# Antibody Fv mutations at the surface of an AMP-binding enzyme C-terminal domain

Charged side chains and exposed nonpolar groups lie side by side at this site, so a binder must cover the nonpolar surface without stripping water from charges it cannot pair. The target is an AMP-binding enzyme C-terminal domain-containing protein from Amniota, possibly a single domain of it, and the binder is an antibody Fv. All structures and binding effects are computed rather than measured.

Target sequence: SAAWKEPWAGPCAGAELSLCSPRYRIGPFEVESALIEHPAVAEAAVVSSPDPVRGEVVKAFIVVTPAFVSHDREKLTLELQQHVKKATAPYKYPRKVEFVQDLPKTVSGKIQRKVLKNKEWARV

Starting Fv: VH: EVQLQQSGPELVKPGASVKISCKASGYTFTSQNYHWVKQSHGKSLEWVGYTDWLDGETGYNQKFKSKATLTLDNSSRTAYMELRSLTSEDSAVYYCVRVISYNWDKFKDYWGQGTTLTVSS VL: DIKMTQSPSSMYASLGERVTITCKASQGKYNWLSWFQQKPGKSPKTLIYRASNLADGVPSRFSGSGSGQDYSLTISSLEYEDMGIYYCLQWSYNTNTFGAGTKLELK

Here is the predicted structure of the unmutated complex.
Amino acid sequence: SAAWKEPWAGPCAGAELSLCSPRYRIGPFEVESALIEHPAVAEAAVVSSPDPVRGEVVKAFIVVTPAFVSHDREKLTLELQQHVKKATAPYKYPRKVEFVQDLPKTVSGKIQRKVLKNKEWARV
Amino acid sequence: EVQLQQSGPELVKPGASVKISCKASGYTFTSQNYHWVKQSHGKSLEWVGYTDWLDGETGYNQKFKSKATLTLDNSSRTAYMELRSLTSEDSAVYYCVRVISYNWDKFKDYWGQGTTLTVSS
Amino acid sequence: DIKMTQSPSSMYASLGERVTITCKASQGKYNWLSWFQQKPGKSPKTLIYRASNLADGVPSRFSGSGSGQDYSLTISSLEYEDMGIYYCLQWSYNTNTFGAGTKLELK
Repeated sequence: SAAWKEPWAGPCAGAELSLCSPRYRIGPFEVESALIEHPAVAEAAVVSSPDPVRGEVVKAFIVVTPAFVSHDREKLTLELQQHVKKATAPYKYPRKVEFVQDLPKTVSGKIQRKVLKNKEWARV
Repeated sequence: EVQLQQSGPELVKPGASVKISCKASGYTFTSQNYHWVKQSHGKSLEWVGYTDWLDGETGYNQKFKSKATLTLDNSSRTAYMELRSLTSEDSAVYYCVRVISYNWDKFKDYWGQGTTLTVSS
Repeated sequence: DIKMTQSPSSMYASLGERVTITCKASQGKYNWLSWFQQKPGKSPKTLIYRASNLADGVPSRFSGSGSGQDYSLTISSLEYEDMGIYYCLQWSYNTNTFGAGTKLELK
């Protein structure tokens, strides 16, 4: 059956003038799931990021797989963005991508997306 | 190095339309937007709108929403601004601007050379 | 709507003088303000982005300050090549707004 789209957990989900369509809201997990399907992605975390052009945008933090460590980061960014665009709504791709060595985790291994989001918004 | 080359000057009659182009060269793909800026002779600058470099999403200054149409041809790395129903008030220099936003600490823009539009009866 | 009040509209200054130009936004939360210099017949050139960050290749005598609604551009010691028109721009998504400009002329 057609699943109801979850409200976006970050600011992008509620913003009619940002990357999210009123008819379609893409939660961070949908974007993360699409990213994880790509062979270059070992781990992904998606948060909102403040942006002068759109107010806020979807940003992905990516840990690359060993096979892709030496790949050109700009080309890989485009490849990941196009992958998400095809796998979700075209305008829902992460407008920003940052490659990191690791992601912040709890002692149980759960990714701390709120830590990432808070750090993003503290820079403003 | 990023460079933007705009189409040459235009002299047009009132009521006509014009399409100004902005071709990007000298870079690899990265997340960025094309913005358009109007400079009226002897007056301040006005932001017209943007086009997303990857999917063509646009945003407009409300003042220009009925005047301008912004498009992108990714295959030619060229952004376009079409201005319609031209009047003498549309006579201006129009700039394209590529805006790159990496993260919080970085924000770069690159300006085209400008395209002069003269609307004359 | 957002209104940018840029002051002064024009000024004369001597070589070596400290020059300050201001912009006041009617609204604003962030420091997403840029300063541009434009010389006759040329495209604007970015001097400062995000209120206080010096753009690549811009001399260190230029500096910016401010946040929220009040912003300043300072030239610590005016040089001959600094003559031109200066503009501010507040990036506030579909309401991006330029100041009216400040013409800086040699005394």

Binder residues carry the prefix H: (heavy chain) or L: (light chain), and unprefixed residues belong to the target. Numbering is sequential along each chain and follows no antibody scheme. Each variant is built on, and compared with, the working design, meaning the best so far.

## The Pro52 loop and the Leu78 helix

H:F107W is predicted to boost binding greatly. The phenylalanine in CDR-H3 has no persistent target contact, whereas tryptophan rests against Pro52. The larger indole probably reaches the proline ring, a good partner for an aromatic face. Although L:Tyr93 loses its backbone hydrogen bond to Pro52, this variant becomes the working design.

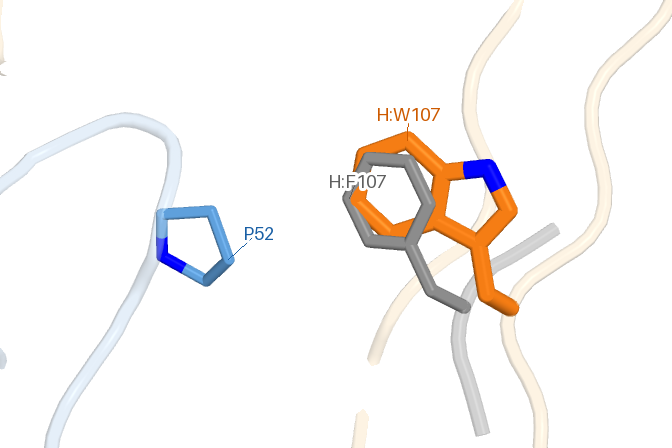
H:F107W beside Pro52, with the old side chain in gray, the new one in orange and the target in blue. The close-ups each come from a single predicted structure, whose polar contacts are dashed; the text counts only contacts that most of the models share.

H:F29L is predicted to diminish binding and is not kept. This CDR-H1 residue trades packing against Glu74 and Lys75 for contact with Leu78, while H:Thr30 settles against Glu74. A flat ring may cover the aliphatic stems of these charged residues better than leucine does.

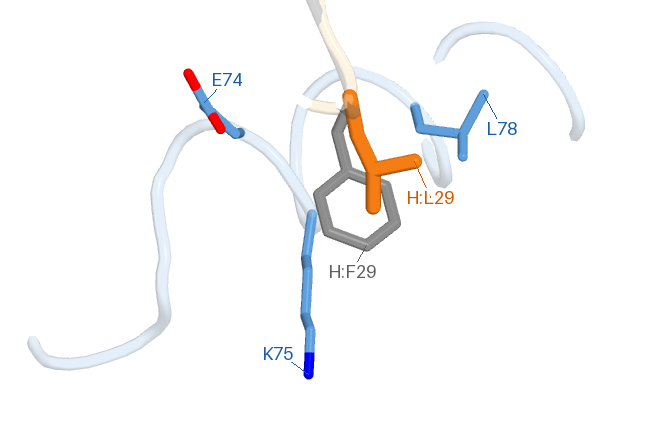
H:F29L with Glu74, Lys75 and Leu78.

For H:W53G + L:Y93F, predicted affinity is lower, and the working design stands. Glycine removes the CDR-H2 contact with Leu78, while L:Phe93 still lies against Pro22 and Arg54. H:Phe29 also leaves Glu74, and H:Asn33 loses its hydrogen bond to Arg54. The missing indole is the likelier cause, although the mutations are not separated.

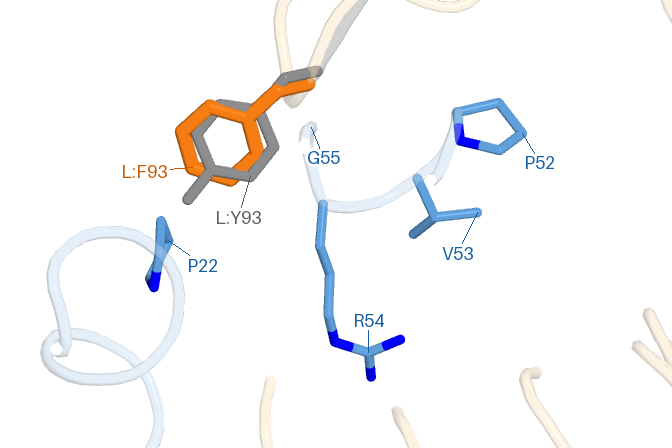
L:Y93F with Pro22 and the segment from Pro52 to Gly55.

## Around Arg54 and Arg95

H:D52T is predicted to be strongly deleterious and is discarded. The CDR-H2 aspartate forms salt bridges with Arg54 and Arg95 and a hydrogen bond with target Tyr93. With threonine, the complex cannot be placed reliably. A neutral hydroxyl presumably cannot replace a carboxylate between these arginines.

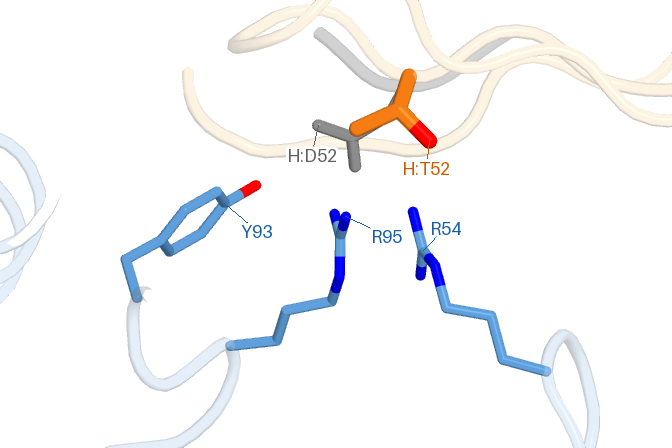
H:D52T, laid onto the earlier design's pose, with target Arg54, Tyr93 and Arg95.

H:Y27I + H:E57D lowers predicted affinity and is set aside. Neither residue at H:27 steadily engages the target. H:Glu57 packs against Arg54 and pairs with it and Arg95, whereas aspartate pairs with Arg23 and Arg54 without that packing. H:Thr30 gains contact with Glu74. The shorter acid may fail to reach Arg95, though an indirect effect of H:Y27I remains possible.

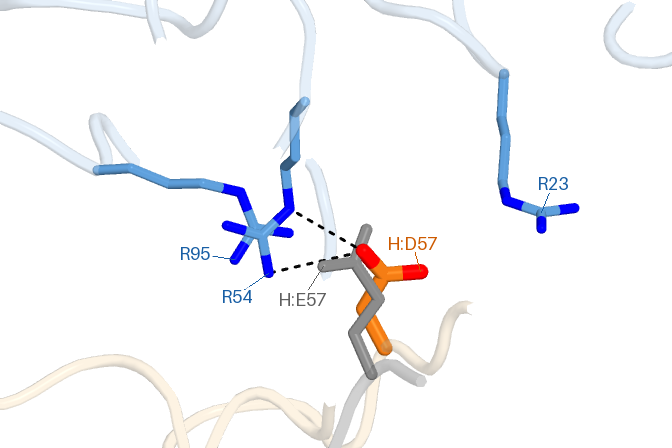
H:E57D with Arg23, Arg54 and Arg95.

## The target's C-terminus and the Glu74 flank

H:T30F + H:W104S is predicted to diminish binding sharply and is not retained. Beforehand, H:Thr30 only grazes Glu74, and H:Trp104 lies against Pro50, Arg123 and Val124. The variant has no dependable binding orientation, so this comparison cannot distinguish added bulk in CDR-H1 from lost packing in CDR-H3.

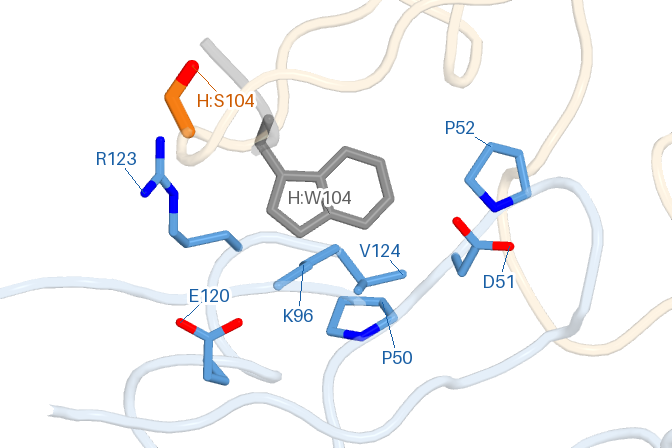
H:W104S amid target residues including Pro50, Arg123 and Val124.

With H:F29K + L:Y30S, predicted affinity is much lower, and neither mutation is kept. Lysine forms a salt bridge with Glu74 but gives up Lys75, and serine loses the tyrosine's contact with Val124. L:Trp32 also leaves Pro50 and Asp51, although H:Asp55 gains Pro90 and L:Tyr93 recovers its backbone bond to Pro52. The new ion pair probably cannot repay the aromatic packing lost across both chains.

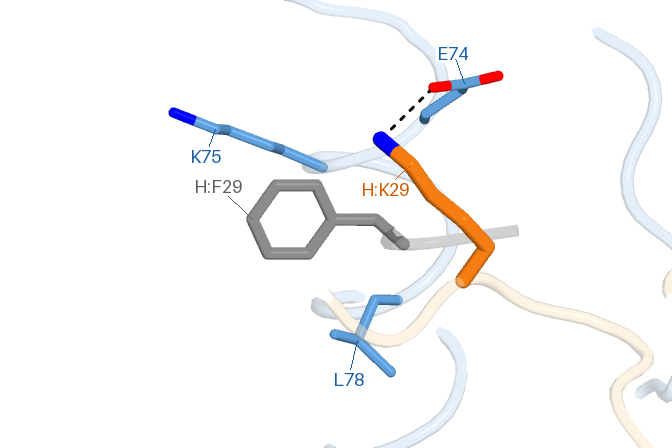
H:F29K with Glu74, Lys75 and Leu78.

## The segment from Pro52 to Gly55

H:Y50I + L:Y93M is predicted to be deleterious and is dropped. Isoleucine keeps the contact of H:Tyr50 with Val53 but loses Arg54. Methionine leaves Pro22, lies along Val53, Arg54 and Gly55, and bonds through its backbone to Pro52. At Glu74, H:Thr30 takes over from H:Phe29. Removing aromatic rings from around Arg54, where they can stabilize its charge, may outweigh the gains.

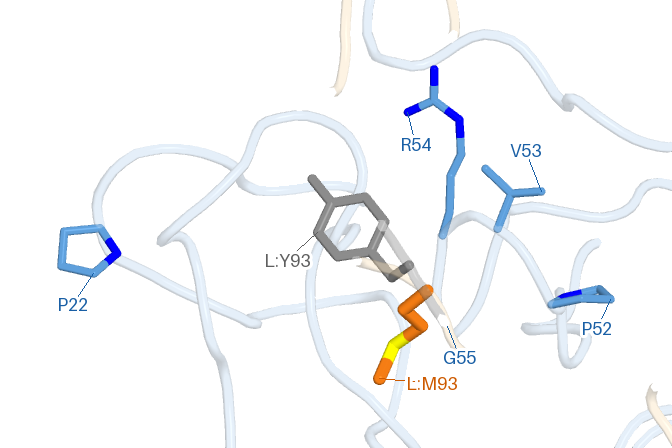
L:Y93M with Pro22, Pro52, Val53, Arg54 and Gly55.

H:Y102F + L:S92R is predicted to be neutral, leaving the working design unchanged. H:Tyr102 skims Glu74 and Lys96, and phenylalanine skims only Glu74. At L:92, arginine adds faint contacts with Trp4 and Pro7 to an equally faint one with Pro52. Both positions appear too peripheral for these exchanges to matter.

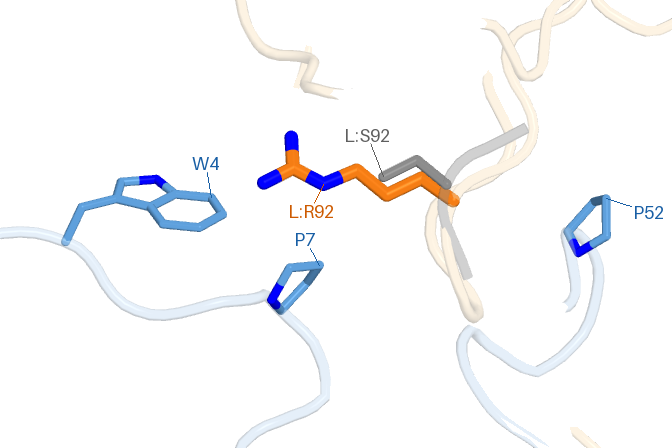
L:S92R with Trp4, Pro7 and Pro52.

## The CDR-H1 contact surface

H:F29Y + H:T30A is predicted to be beneficial and becomes the working design. Tyrosine retains Glu74 and Lys75 and also reaches Leu78, while alanine, like threonine, only brushes Glu74. New hydrogen bonds link H:Asp55 to target Tyr93 and the H:Thr58 backbone to Arg23. Broader aromatic coverage of the helix would fit the leucine and lysine results, but alanine may share the credit.

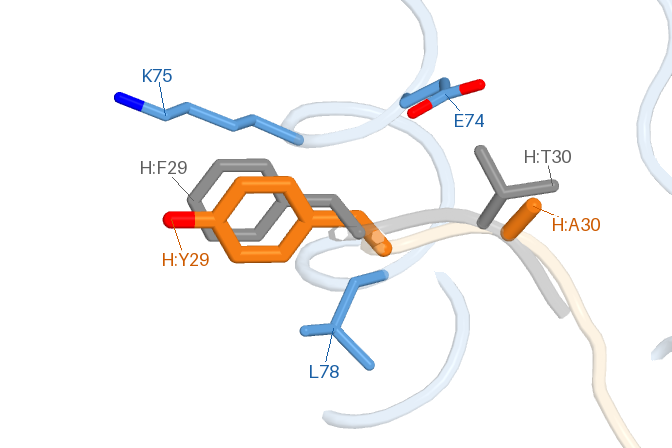
H:F29Y + H:T30A with Glu74, Lys75 and Leu78.

Predicted affinity for H:N33K + H:Y102L is far lower, so the pair is discarded. H:Asn33 hydrogen-bonds to Arg54 in the working design, while H:Tyr102 hardly meets Glu74. No reliable complex emerges for the variant. Repulsion between lysine and Arg54 is plausible, but this pair alone cannot establish it.

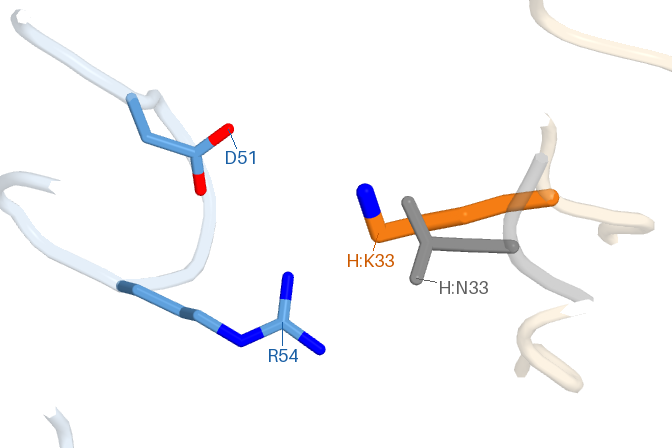
H:N33K with Asp51 and Arg54.

H:H35I is predicted to diminish binding and is not adopted. Histidine sits against Val53, which isoleucine scarcely reaches, and the new hydrogen bonds from H:Asp55 and H:Thr58 disappear. Shape seems to matter more than hydrophobicity here, even opposite a valine.

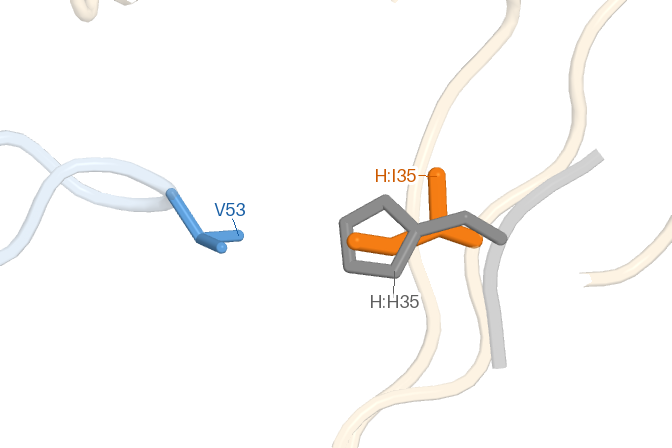
H:H35I beside Val53.

## CDR-L3 and the heavy-chain rim

H:S31A + L:Y93F gives lower predicted affinity and is left out. Serine makes only glancing contact with Arg95, as alanine does with Gln81 and Arg95. Phenylalanine keeps Arg54 but loses Pro22, and H:Asp55 no longer bonds to target Tyr93. Each mutation removes a hydroxyl, and these modest contact changes do not reveal which matters.

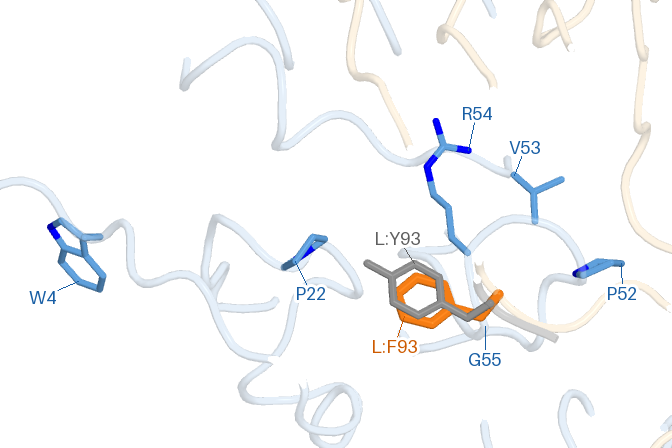
L:Y93F with Trp4, Pro22 and the segment from Pro52 to Gly55.

H:W104S + L:Y93P gives higher predicted affinity and is carried forward. H:Trp104, which at this stage hydrogen-bonds to Glu98, becomes a serine with no lasting contact. Proline lies against Arg54 and Gly55, where tyrosine met Pro22 and Arg54. H:Glu57 gains packing against Arg54, while H:Asp55 loses its bond to target Tyr93. Proline may hold CDR-L3 in a suitable shape, though neither mutation is isolated. The result also casts suspicion on H:T30F in the earlier pairing with H:W104S, although the backgrounds differ.

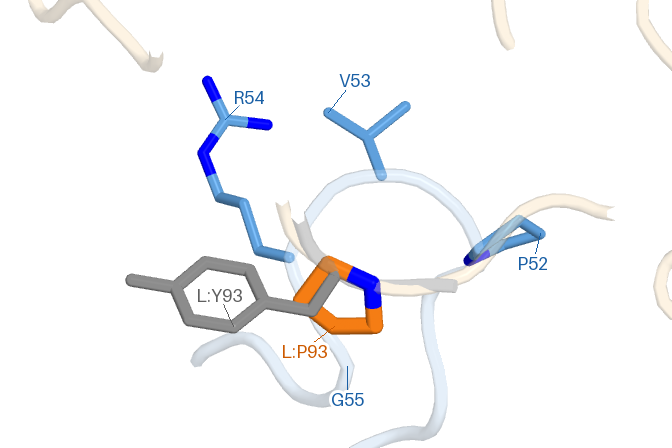
L:Y93P with Pro52, Val53, Arg54 and Gly55, the old binder laid onto the new pose.

## CDR-H1 and CDR-H3 opposite the target's arginines

H:N33K alone is predicted to be strongly deleterious and is rejected. The asparagine that bonds to Arg54 is gone, and the binding orientation becomes uncertain. Lysine therefore suffices for a large predicted loss without H:Y102L, probably because it brings a long, positive side chain up to an arginine.

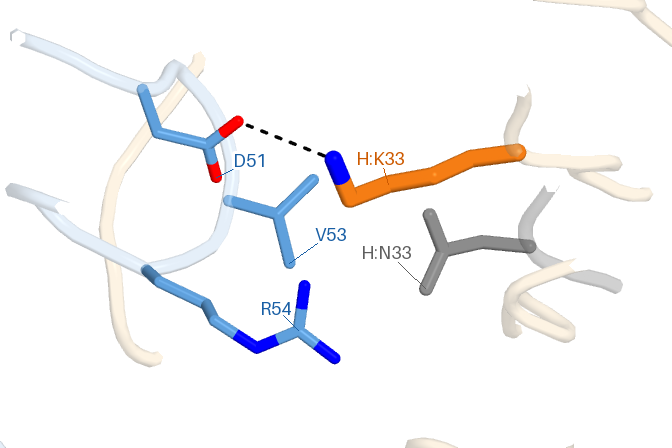
H:N33K with Asp51, Val53 and Arg54.

H:S31P + H:V99F is predicted to diminish binding greatly, and the working design stands. Proline loses the serine's faint contact with Arg95, and neither residue at H:99 steadily meets the target. Nevertheless, the Fv shifts. H:Glu57 stops packing against Arg54, L:Trp32 leaves Gly55 and H:Asn103 loses its bond to the Val97 backbone, while L:Arg50 gains one to the Arg123 backbone. Backbone restriction or internal crowding may distort the loops.

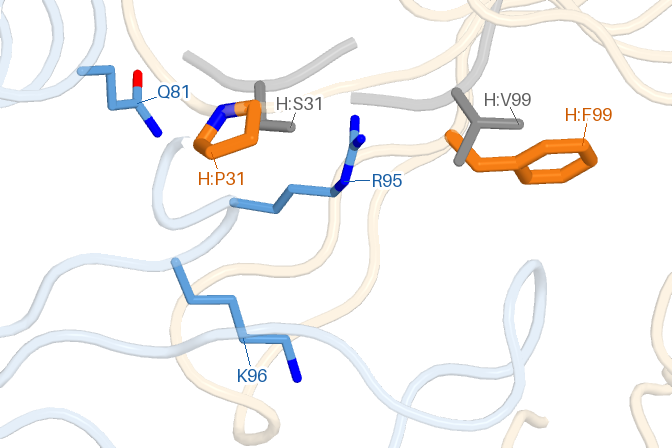
H:S31P + H:V99F with Gln81, Arg95 and Lys96.

For H:N33R + H:D105F, predicted affinity is much lower, and the pair is not kept. The mutations replace the hydrogen-bond partner of Arg54 and the salt-bridge partner of Arg123, and no trustworthy complex results. Arginine at H:33 probably shares the drawbacks of lysine, and losing the acid may add to the cost.

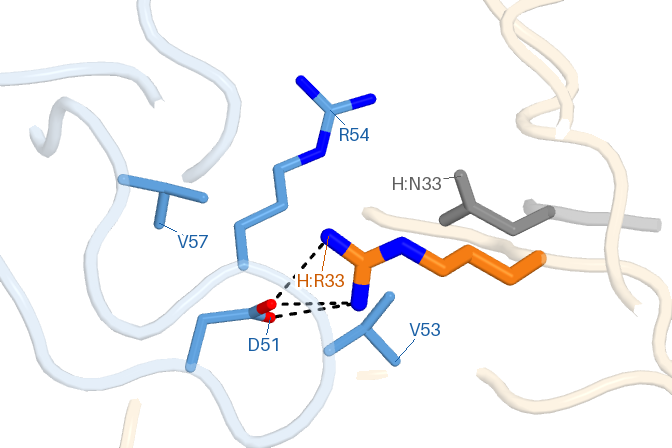
H:N33R with Asp51, Val53, Arg54 and Val57.

## The whole interface

The best design carries H:F29Y + H:T30A + H:W104S + H:F107W + L:Y93P. Its predicted affinity is far higher than that of the starting Fv, and its interface is modelled with moderate confidence.

Final Fv: VH: EVQLQQSGPELVKPGASVKISCKASGYTYASQNYHWVKQSHGKSLEWVGYTDWLDGETGYNQKFKSKATLTLDNSSRTAYMELRSLTSEDSAVYYCVRVISYNSDKWKDYWGQGTTLTVSS VL: DIKMTQSPSSMYASLGERVTITCKASQGKYNWLSWFQQKPGKSPKTLIYRASNLADGVPSRFSGSGSGQDYSLTISSLEYEDMGIYYCLQWSPNTNTFGAGTKLELK

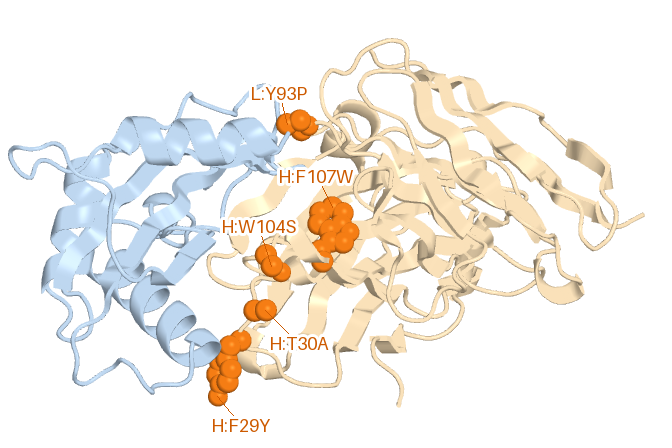
The final complex, with the target in pale blue, the binder in pale orange and side chains that differ from the start as orange spheres.

The predictions favor an acidic CDR-H2 facing Arg54 and Arg95, with aspartate at H:52 and probably the longer glutamate at H:57, supported by a small, neutral asparagine at H:33. H:Asp55 and H:Asp105 also pair with Arg95 and Arg123 respectively, though neither is tested alone.

Around these charges, they favor ring-shaped side chains: tryptophan at H:107 against Pro52, histidine at H:35 against Val53 and an aromatic residue at H:29 along the helix. Paired mutations give more tentative support to H:Tyr50, H:Trp53, L:Tyr30 and L:Pro93, while the untested L:Trp32 and L:Trp91 also cover Pro52. Tryptophan at H:104 appears dispensable in the final context. The predictions argue against long, positive side chains at H:33, loss of the H:52 carboxylate, leucine at H:29, and proline at H:31 combined with added bulk at H:99.